# A minibinder against an Enterococcus CDI immunity protein

## The starting design and how it sits

The starting design is a 94-residue minibinder that lays a strand and a helix against a CDI immunity protein domain-containing protein from Enterococcus.

Target sequence: MYKILYKDFLADASLSVDYNIGYDYLTFYNKSYGNVDYIQCTDHIYLIVDLDESSILGAKVMGLINYFSLDELDELEYPVVAESIKTLYTRIKNTPYSEE

Starting design: MREKVEEILKKYGGKLISMEKEFDEDENEYEYDIVFMAKDPDADDDDDEDDYTKGTAEVRKTADGKSISFVISGEGNLALELVLDLFFLFLAAQ

This is the structural model for those sequences.
């Protein structure tokens, strides 16, 4: 069980957001100077964790637009992470960029 | 792009301090370094300069537009909608 240190990951003071249109990968996390690991928690969702603090830094979602489904968020034990994914998914899905 | 960043900041009561754009030939990426002031959404006192927080944004976007990395930080809390507006400005921009 990992600690949740933030009320809202997207409002934290140090945020990295990366979306690759070609691979359809979303990554968001807060800066860490410790040992970082990726732990798969659902079919398409990995938690990004700080091993030294046993805390959640963020998440990676593979196949965000093409394969991931919002129903998958119900499997996630961390509602704060789920809300962050939902927010980014909604904005990215509604962004008018060139490719399908 | 500078003007659009200024418009977003002004919407939330802030201002742009500096914005630098470079092209990284080795990585084939554009790099933006942005410094700004924004109102802390948790501050209730408009009479105090401590109601504003200094923020930075570092944006790297591949020349083909297919990948963006966006790091935003503040000395205090930043408004969520400000963060999202800035992120999607760079995501949607060409």
């Amino acid at each position: 069980m990992y600690k949740i240190l933030y009320k809202d990951f997207l409002a934290d003071a140090s945020l990295s957001v990366d979306y690759n249109i070609g691979y359809d990968y979303l990554t968001f996390y807060n800066k860490s100077y410790g040992n970082v690991d990726y732990i798969q928690c659902t079919d398409h969702i990995y938690l990004i964790v700080d091993l030294d603090e046993s805390s959640i830094l963020g998440a990676k979602v593979m196949g965000l637009i093409n394969y991931f489904s919002l129903d998958e968020l119900d499997e996630l034990e961390y509602p704060v992470v789920a809300e962050s994914i939902k927010t980014l998914y909604t904005r990215i899905k509604n962004t008018p960029y060139s490719e399908e | 792009m500078r003007e659009k960043v200024e418009e977003i900041l002004k919407k939330y009561g802030g201002k742009l301090i500096s914005m630098e754009k470079e092209f990284d030939e080795d990585e084939n990426e554009y790099e933006y370094d942005i410094v700004f002031m924004a109102k802390d959404p948790d501050a209730d006192d408009d009479d105090d300069e401590d109601d504003y927080t200094k923020g930075t944004a570092e944006v790297r976007k591949t020349a083909d537009g297919k990948s963006i990395s966006f790091v935003i930080s503040g000395e205090g809390n930043l408004a969520l909608e400000l963060v999202l507006d800035l992120f999607f400005l760079f995501l949607a921009a060409q």

Every structure and outcome here is computed, and none comes from a laboratory measurement.

Binder strand 4 pairs with a target strand through backbone hydrogen bonds, with K66, I68, F70 and I72 meeting target I21, Y19, V17 and L15, respectively. On binder helix 2, L80 rests on target L10, F87 on target V17, and F88 on target R91 and I92, while D85 forms a salt bridge with target R91.

Each mutant is built on, and compared with, the best design so far, called the template. Residues belong to the binder unless marked as the target's.

## Strand 4 and the helix beside it

The first mutant combines K66V, S73I and F88L. K66 pairs with target I21, the loop residue S73 hydrogen-bonds to target A13, and F88 covers target R91 and I92. According to the prediction, this mutant binds better than the start, and it becomes the template.

The strand slides by two residues, so D64, V66 and I68 now pair with target I21, Y19 and V17. L88 keeps the partners of F88, and I73 has no lasting contact. Valine's preference for strands may suit this register, though the three edits cannot be separated here.

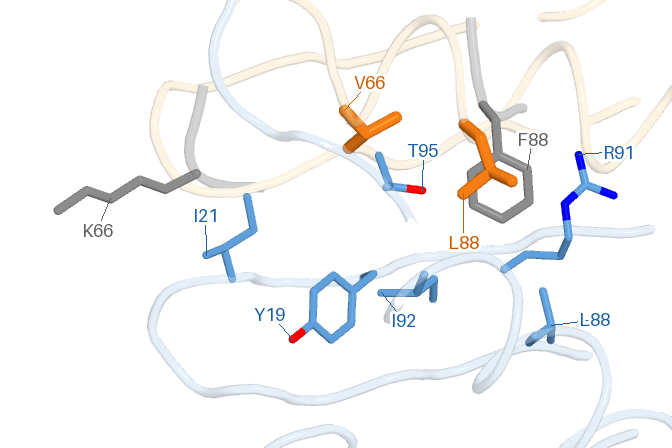
F88L and K66V near target Y19, I21, R91 and I92, with old side chains gray, new ones orange and target residues blue. Each close-up shows one of several predicted models, with close polar atoms joined by dashes; the text counts only contacts that most of the models share.

S67T adds a methyl group to a strand residue lying against target D18. The edit is predicted to leave complex formation about the same, and it is not kept. T67 holds that contact and adds a hydrogen bond to the aspartate, which may merely replace one made with water.

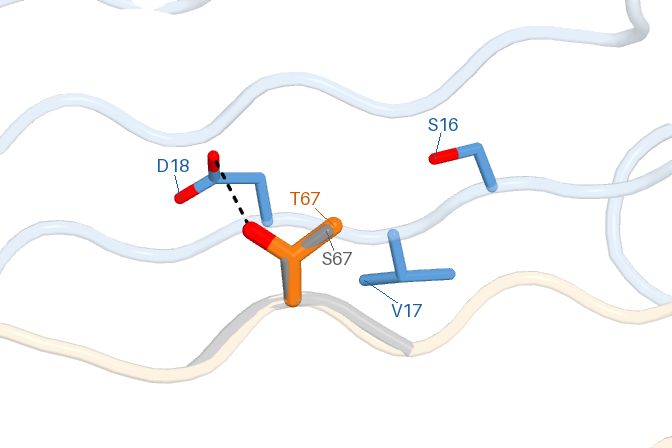
S67T beside target S16, V17 and D18.

V66L, L88F and Q94N come together. V66 pairs with target Y19, L88 sits on target R91 and I92, and the terminal Q94 grazes target Y97. Computed binding places the mutant below the template. L66 loses its backbone pairing, as does D64, while F88 lies against target I92, T95 and Y97 and N94 makes no stable contact. The loosened strand is a plausible cause, whichever edit produces it.

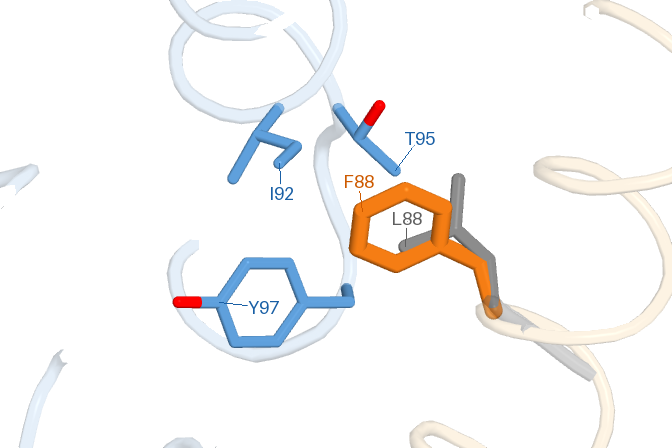
L88F near target I92, T95 and Y97, with the old binder laid onto the new pose.

I72W, L78I and L80K change strand, loop and helix residues that touch target A13, A11 (faintly) and L10, respectively. Modelled binding holds roughly steady, so the template stays. W72 still meets target A13, I78 loses touch, and K80 adds a salt bridge to target D8. Elsewhere L91 leaves target Y97, so gains and losses may cancel.

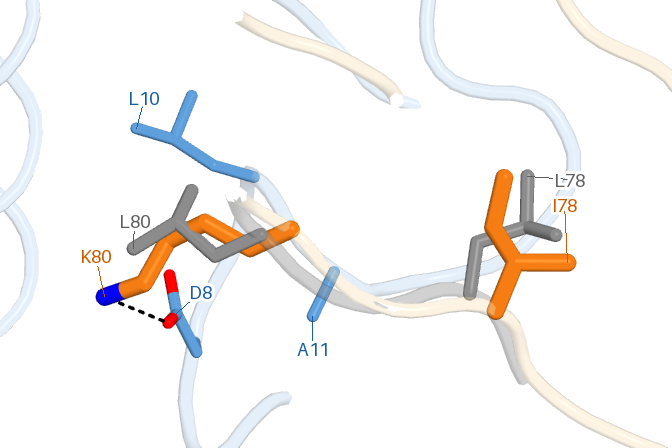
L80K and L78I with target D8, L10 and A11.

V66H, S67Y and L91W alter the strand opposite target Y19 and D18, and a helix leucine nestled among target Y19, I21, I92 and Y97. The predicted outcome is a less stable complex than the template's. H66 pairs with target I21 as the strand returns to its starting register. Y67 hydrogen-bonds to target D18 and W91 to the backbone of target T95, but these bonds apparently fail to make up for the shift or the added bulk.

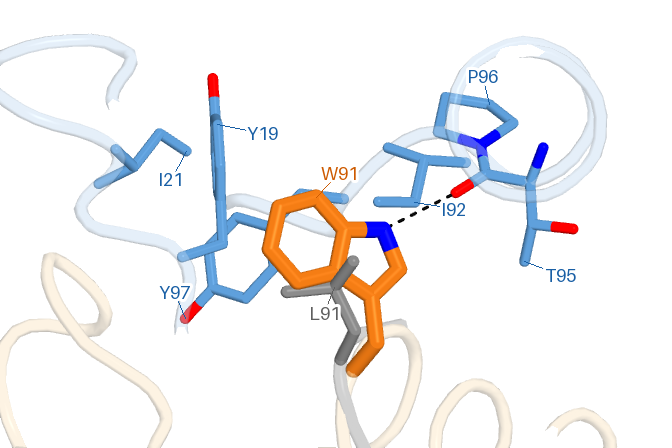
L91W among target Y19, I21, I92, T95 and Y97.

L80E puts an acid in place of the helix leucine resting on target L10. This binder about matches the template in predicted binding and is set aside. E80 still touches target L10, but sits near the like charge of target D8. New contacts, F87 with target D18 and A92 with target S98, may offset any repulsion.

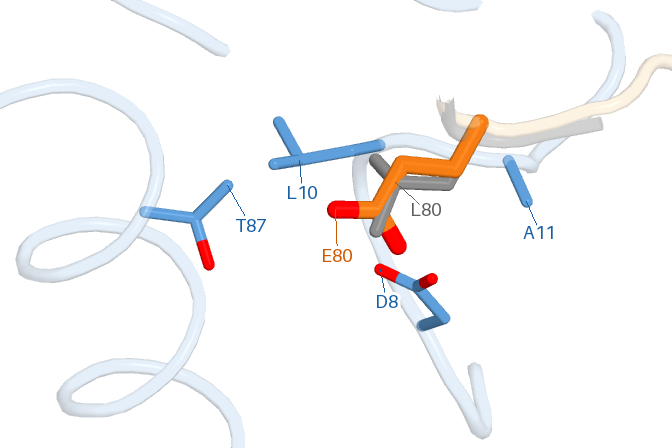
L80E near target D8, L10, A11 and T87.

D64T, S67Q and D85S replace the loop residue paired with target I21, the strand residue on target D18, and the helix residue salt-bridged to target R91. According to the prediction, the mutant binds much as the template does, and it is not kept. T64 and Q67 preserve the old contacts, while S85 loses the bridge, which suggests that this charge pair is dispensable here.

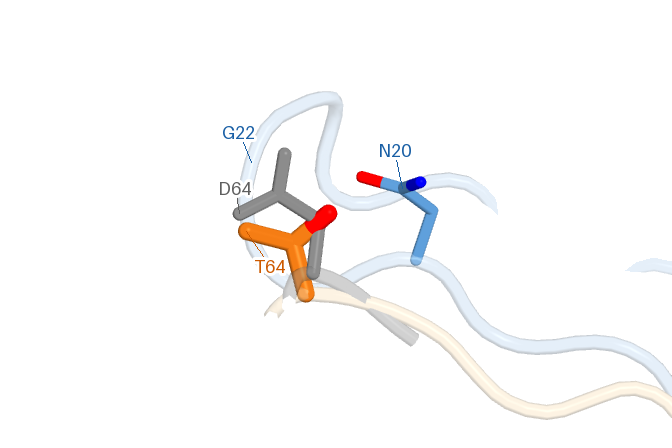
D64T beside target N20 and G22.

## Helix 2, the turn into strand 4 and the tail

T62A, G65S and V83K change three residues with little hold on the target. T62 on strand 3 has no regular partner, G65 on strand 4 skims target Y19 to I21, and V83 on the helix just reaches target L10 and L15. The combination is predicted to favor complex formation by a large margin, and all three edits enter the template.

A62 remains out of contact, and S65 settles against target N20. K83 lies along target L15 and hydrogen-bonds to the backbone of target L10, A11 and D12. A target helix ends here, and such ends leave carbonyl oxygens free to accept bonds from an ammonium group. That could explain the gain, although this mutant does not isolate it.

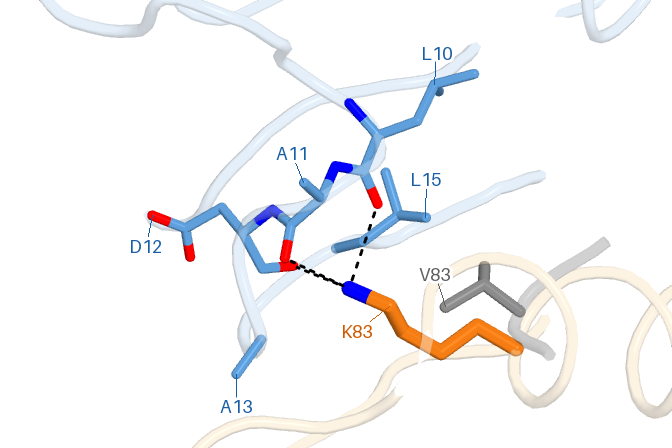
V83K with target L10, A11, D12, A13 and L15.

E27Y, L88F and Q94N change two loop residues without stable target contacts, plus the leucine on target R91 and I92. The calculation puts this mutant below the template. Y27 stays clear and N94 only brushes target E99. F88 retains the leucine's partners, but F87 and L91 lose target I92, and L84 loses target R91. The larger ring may be holding its neighbors off the surface.

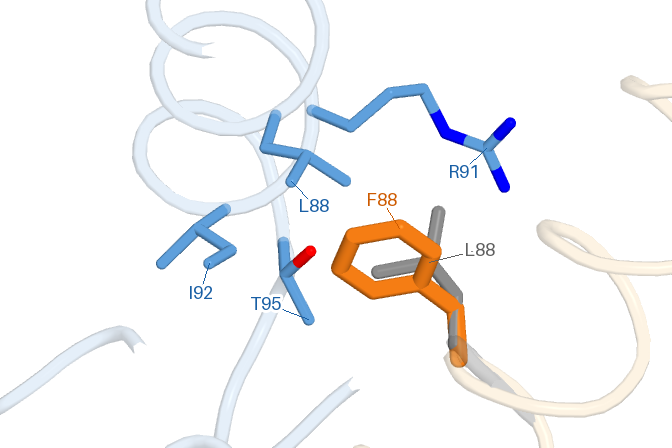
Binder L88F against target L88, R91, I92 and T95.

L84F enlarges a helix residue that leans on target R91. Binding drops relative to the template, per the model. F84 reaches target L10, T87 and L88 as well as R91, but D85 loses its salt bridge and binder L88 comes off target I92. The ring seems to win its contacts at its neighbors' expense.

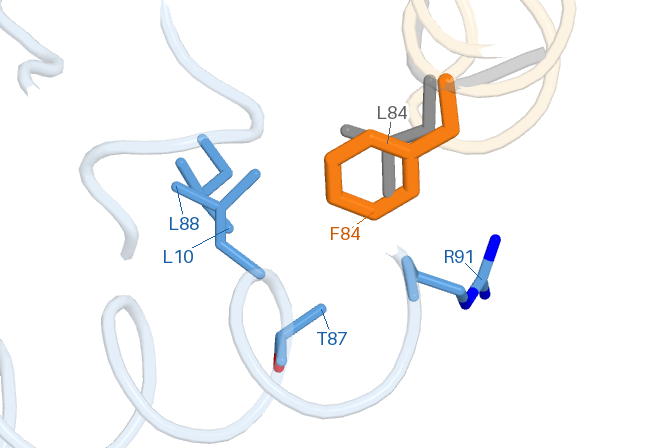
L84F among target L10, T87, L88 and R91.

D64N removes the charge from the loop residue paired with target I21. The computed stability of the complex is essentially unchanged, and D64 stays. N64 makes the same backbone hydrogen bond, as threonine does, so the side chain probably matters little.

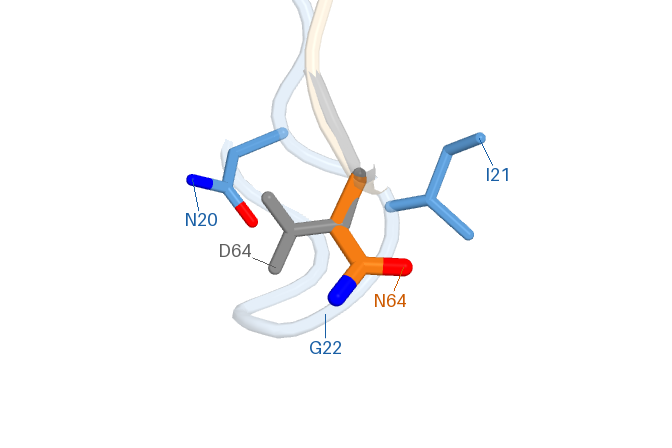
D64N next to target N20, I21 and G22.

K83L replaces the lysine bonded to the backbone of target L10, A11 and D12. This binder is predicted to underperform the template. L83 still touches target L15, but its side chain cannot donate hydrogen bonds. A new backbone bond between I72 and target A13 does not compensate, which points to the value of the lysine's polar tip.

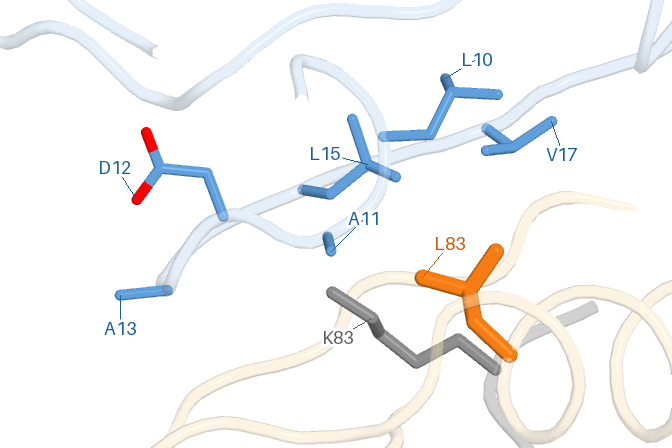
K83L near target L10, A11, D12 and L15.

Q94N, now alone, shortens the terminal residue, which has no settled partner. According to the prediction, it binds about as well as the template, and it is not carried forward. N94 only skims target S98 and E100. This makes L88F the likelier culprit in the mutant that combines these two edits with E27Y.

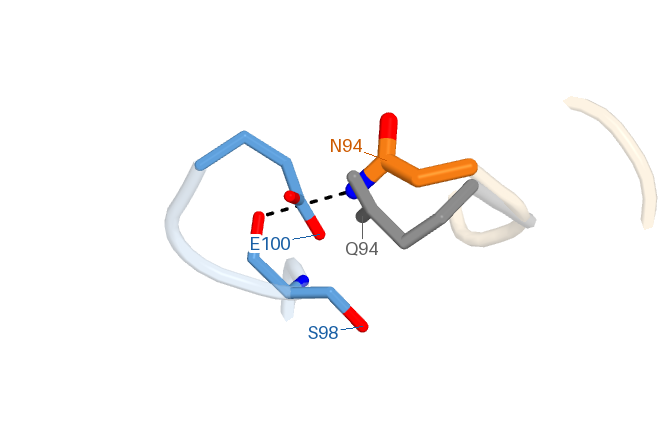
Q94N beside target S98 and E100.

L80A trims the helix leucine on target L10 to a methyl group. The edit is predicted to favor complex formation and joins the template. A80 touches both target L10 and A11, although L84 gives up target R91. Since leucine, glutamate and lysine (the last with other edits) fare alike here, the benefit probably comes from small size, which could let the helix sit closer.

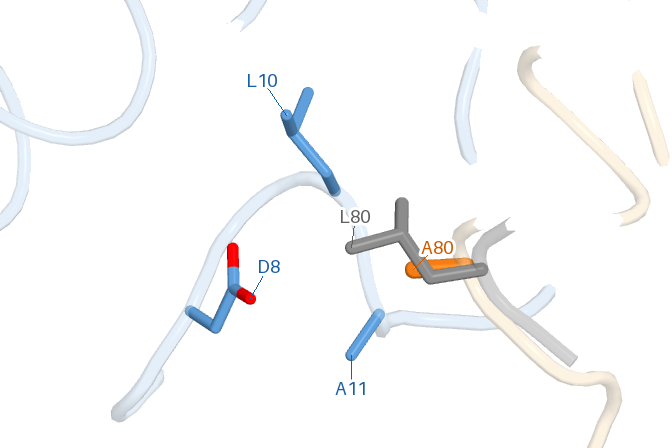
L80A with target D8, L10 and A11.

## Strand 4, helix 2 and the loop between them

V66L, V71E and K83R come as a set. V66 pairs with target Y19, V71 on the same strand grazes target A13, and K83 bonds to the backbone of target L10, A11 and D12. Predicted binding falls below the template's. L66 keeps its pairing, E71 hydrogen-bonds to target S14, and R83 trades the backbone of target D12 for that of target A13. Arginine's broad tip may fit less well, but the contacts do not identify a cause.

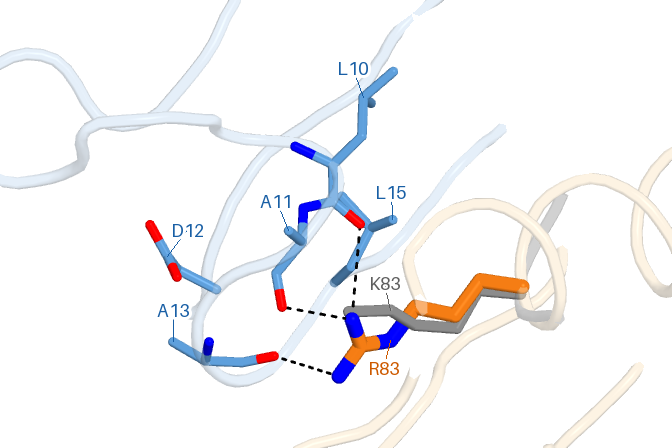
K83R with target L10, A11, D12, A13 and L15.

V66K restores the starting lysine at the strand position paired with target Y19. Modelled binding drops far below the template's. The strand slips back, with K66 pairing to target I21 and I68 to target Y19, and D64 loses its backbone bond. This single edit suggests that the side chain at 66 helps set the register, even though its bond to the target runs through the backbone.

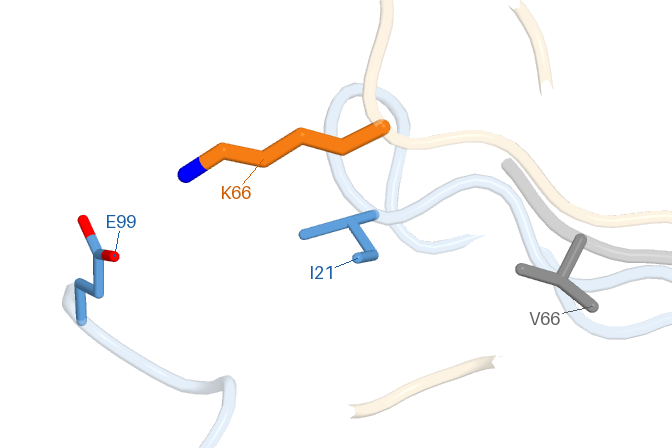
V66K near target I21 and E99, with the old binder overlaid on the new pose.

L78I, L88R and A92I change a loop residue in slight contact with target A11, the leucine on target R91 and I92, and a helix alanine just reaching target T95 and Y97. The computed outcome is a much less stable complex than the template's. I78 still grazes target A11, and binder I92 meets target T95. R88 leaves the leucine's site and only brushes target T95 and P96, while L91 loses target Y97. A positive charge on a hydrophobic patch beside target R91 is a likely problem, though it is not tested alone.

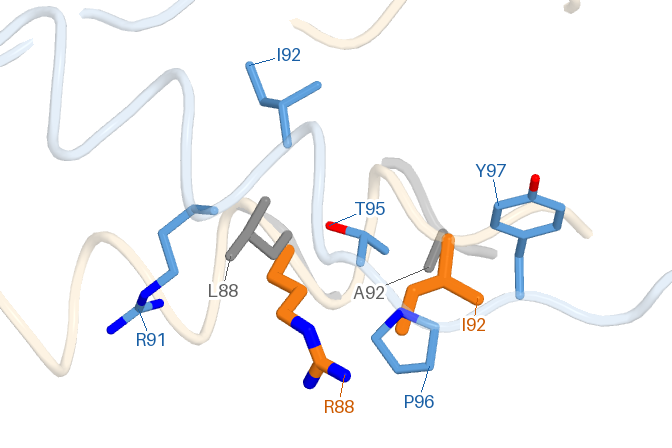
L88R and A92I near target R91, I92, T95, P96 and Y97.

K83V puts the starting valine back in place of the lysine bonded to target L10, A11 and D12. This binder falls far short of the template in predicted binding. V83 makes none of those hydrogen bonds and hardly reaches target L10 and L15. Together with K83L, this supports V83K as a major source of the earlier large gain.

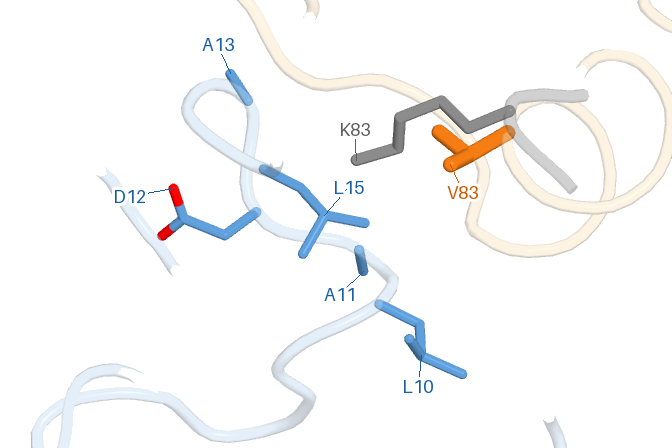
K83V facing target L10, A11, D12, A13 and L15.

L78R places a charge on the loop residue that lightly touches target A11. According to the prediction, the mutant binds far worse than the template. R78 finds no lasting partner on the target, and I72 gains a backbone bond to target A13. These small changes do not explain so large a loss.

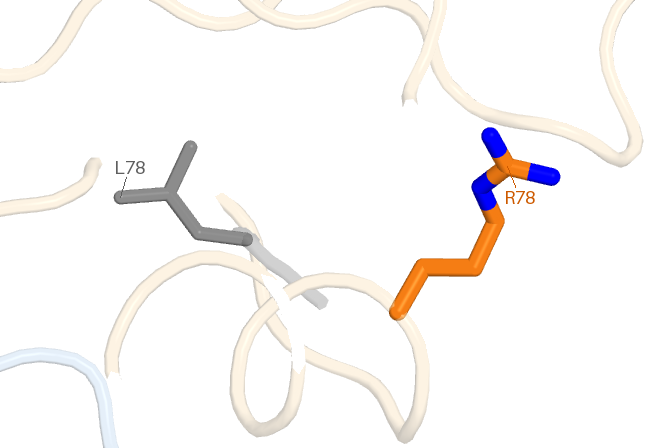
L78R with the old binder laid onto the new pose and no target residue close enough to draw.

## The whole interface

The best design overall is the template produced by L80A. It carries T62A, G65S, K66V, S73I, L80A, V83K and F88L, and is predicted to bind far better than the start, with a confidently modelled interface.

Final design: MREKVEEILKKYGGKLISMEKEFDEDENEYEYDIVFMAKDPDADDDDDEDDYTKGTAEVRKAADSVSISFVIIGEGNLAAELKLDLFLLFLAAQ

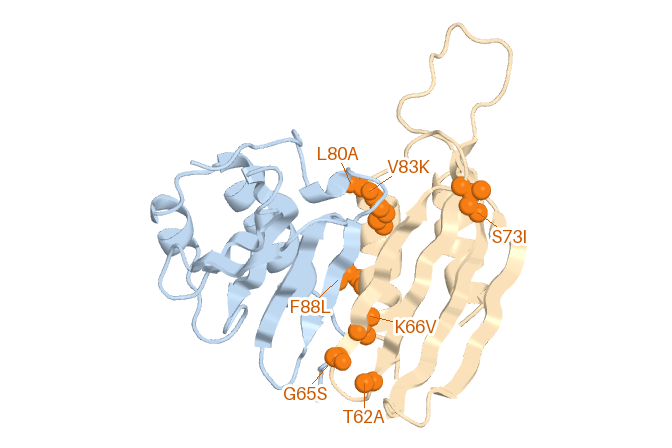
The final complex, with the target pale blue, the binder pale orange and side chains that differ from the start as orange spheres.

The predictions favor a paired strand in which D64, V66, I68 and F70 meet the backbone of target I21, Y19, V17 and L15. Valine is the preferred residue among those tried at 66, where mutants with lysine or histidine adopt the starting register. Positions 64 and 67 tolerate several polar side chains.

On the helix, they favor a small residue at 80 against target L10 and A11, and lysine at 83 to bond to the backbone where the target helix ends. Hydrophobic F87, L88 and L91 cover the patch around target I92. E81 and D85 form salt bridges with target R91, though the one from D85 appears optional.

The predictions argue against a hydrophobic residue at 83, phenylalanine at 84 and arginine at 78. Phenylalanine and arginine at 88 also look unfavorable, on the weaker evidence of combined edits. Extra hydrogen bonds or larger rings are best avoided where they disturb the strand register or displace neighboring helix contacts.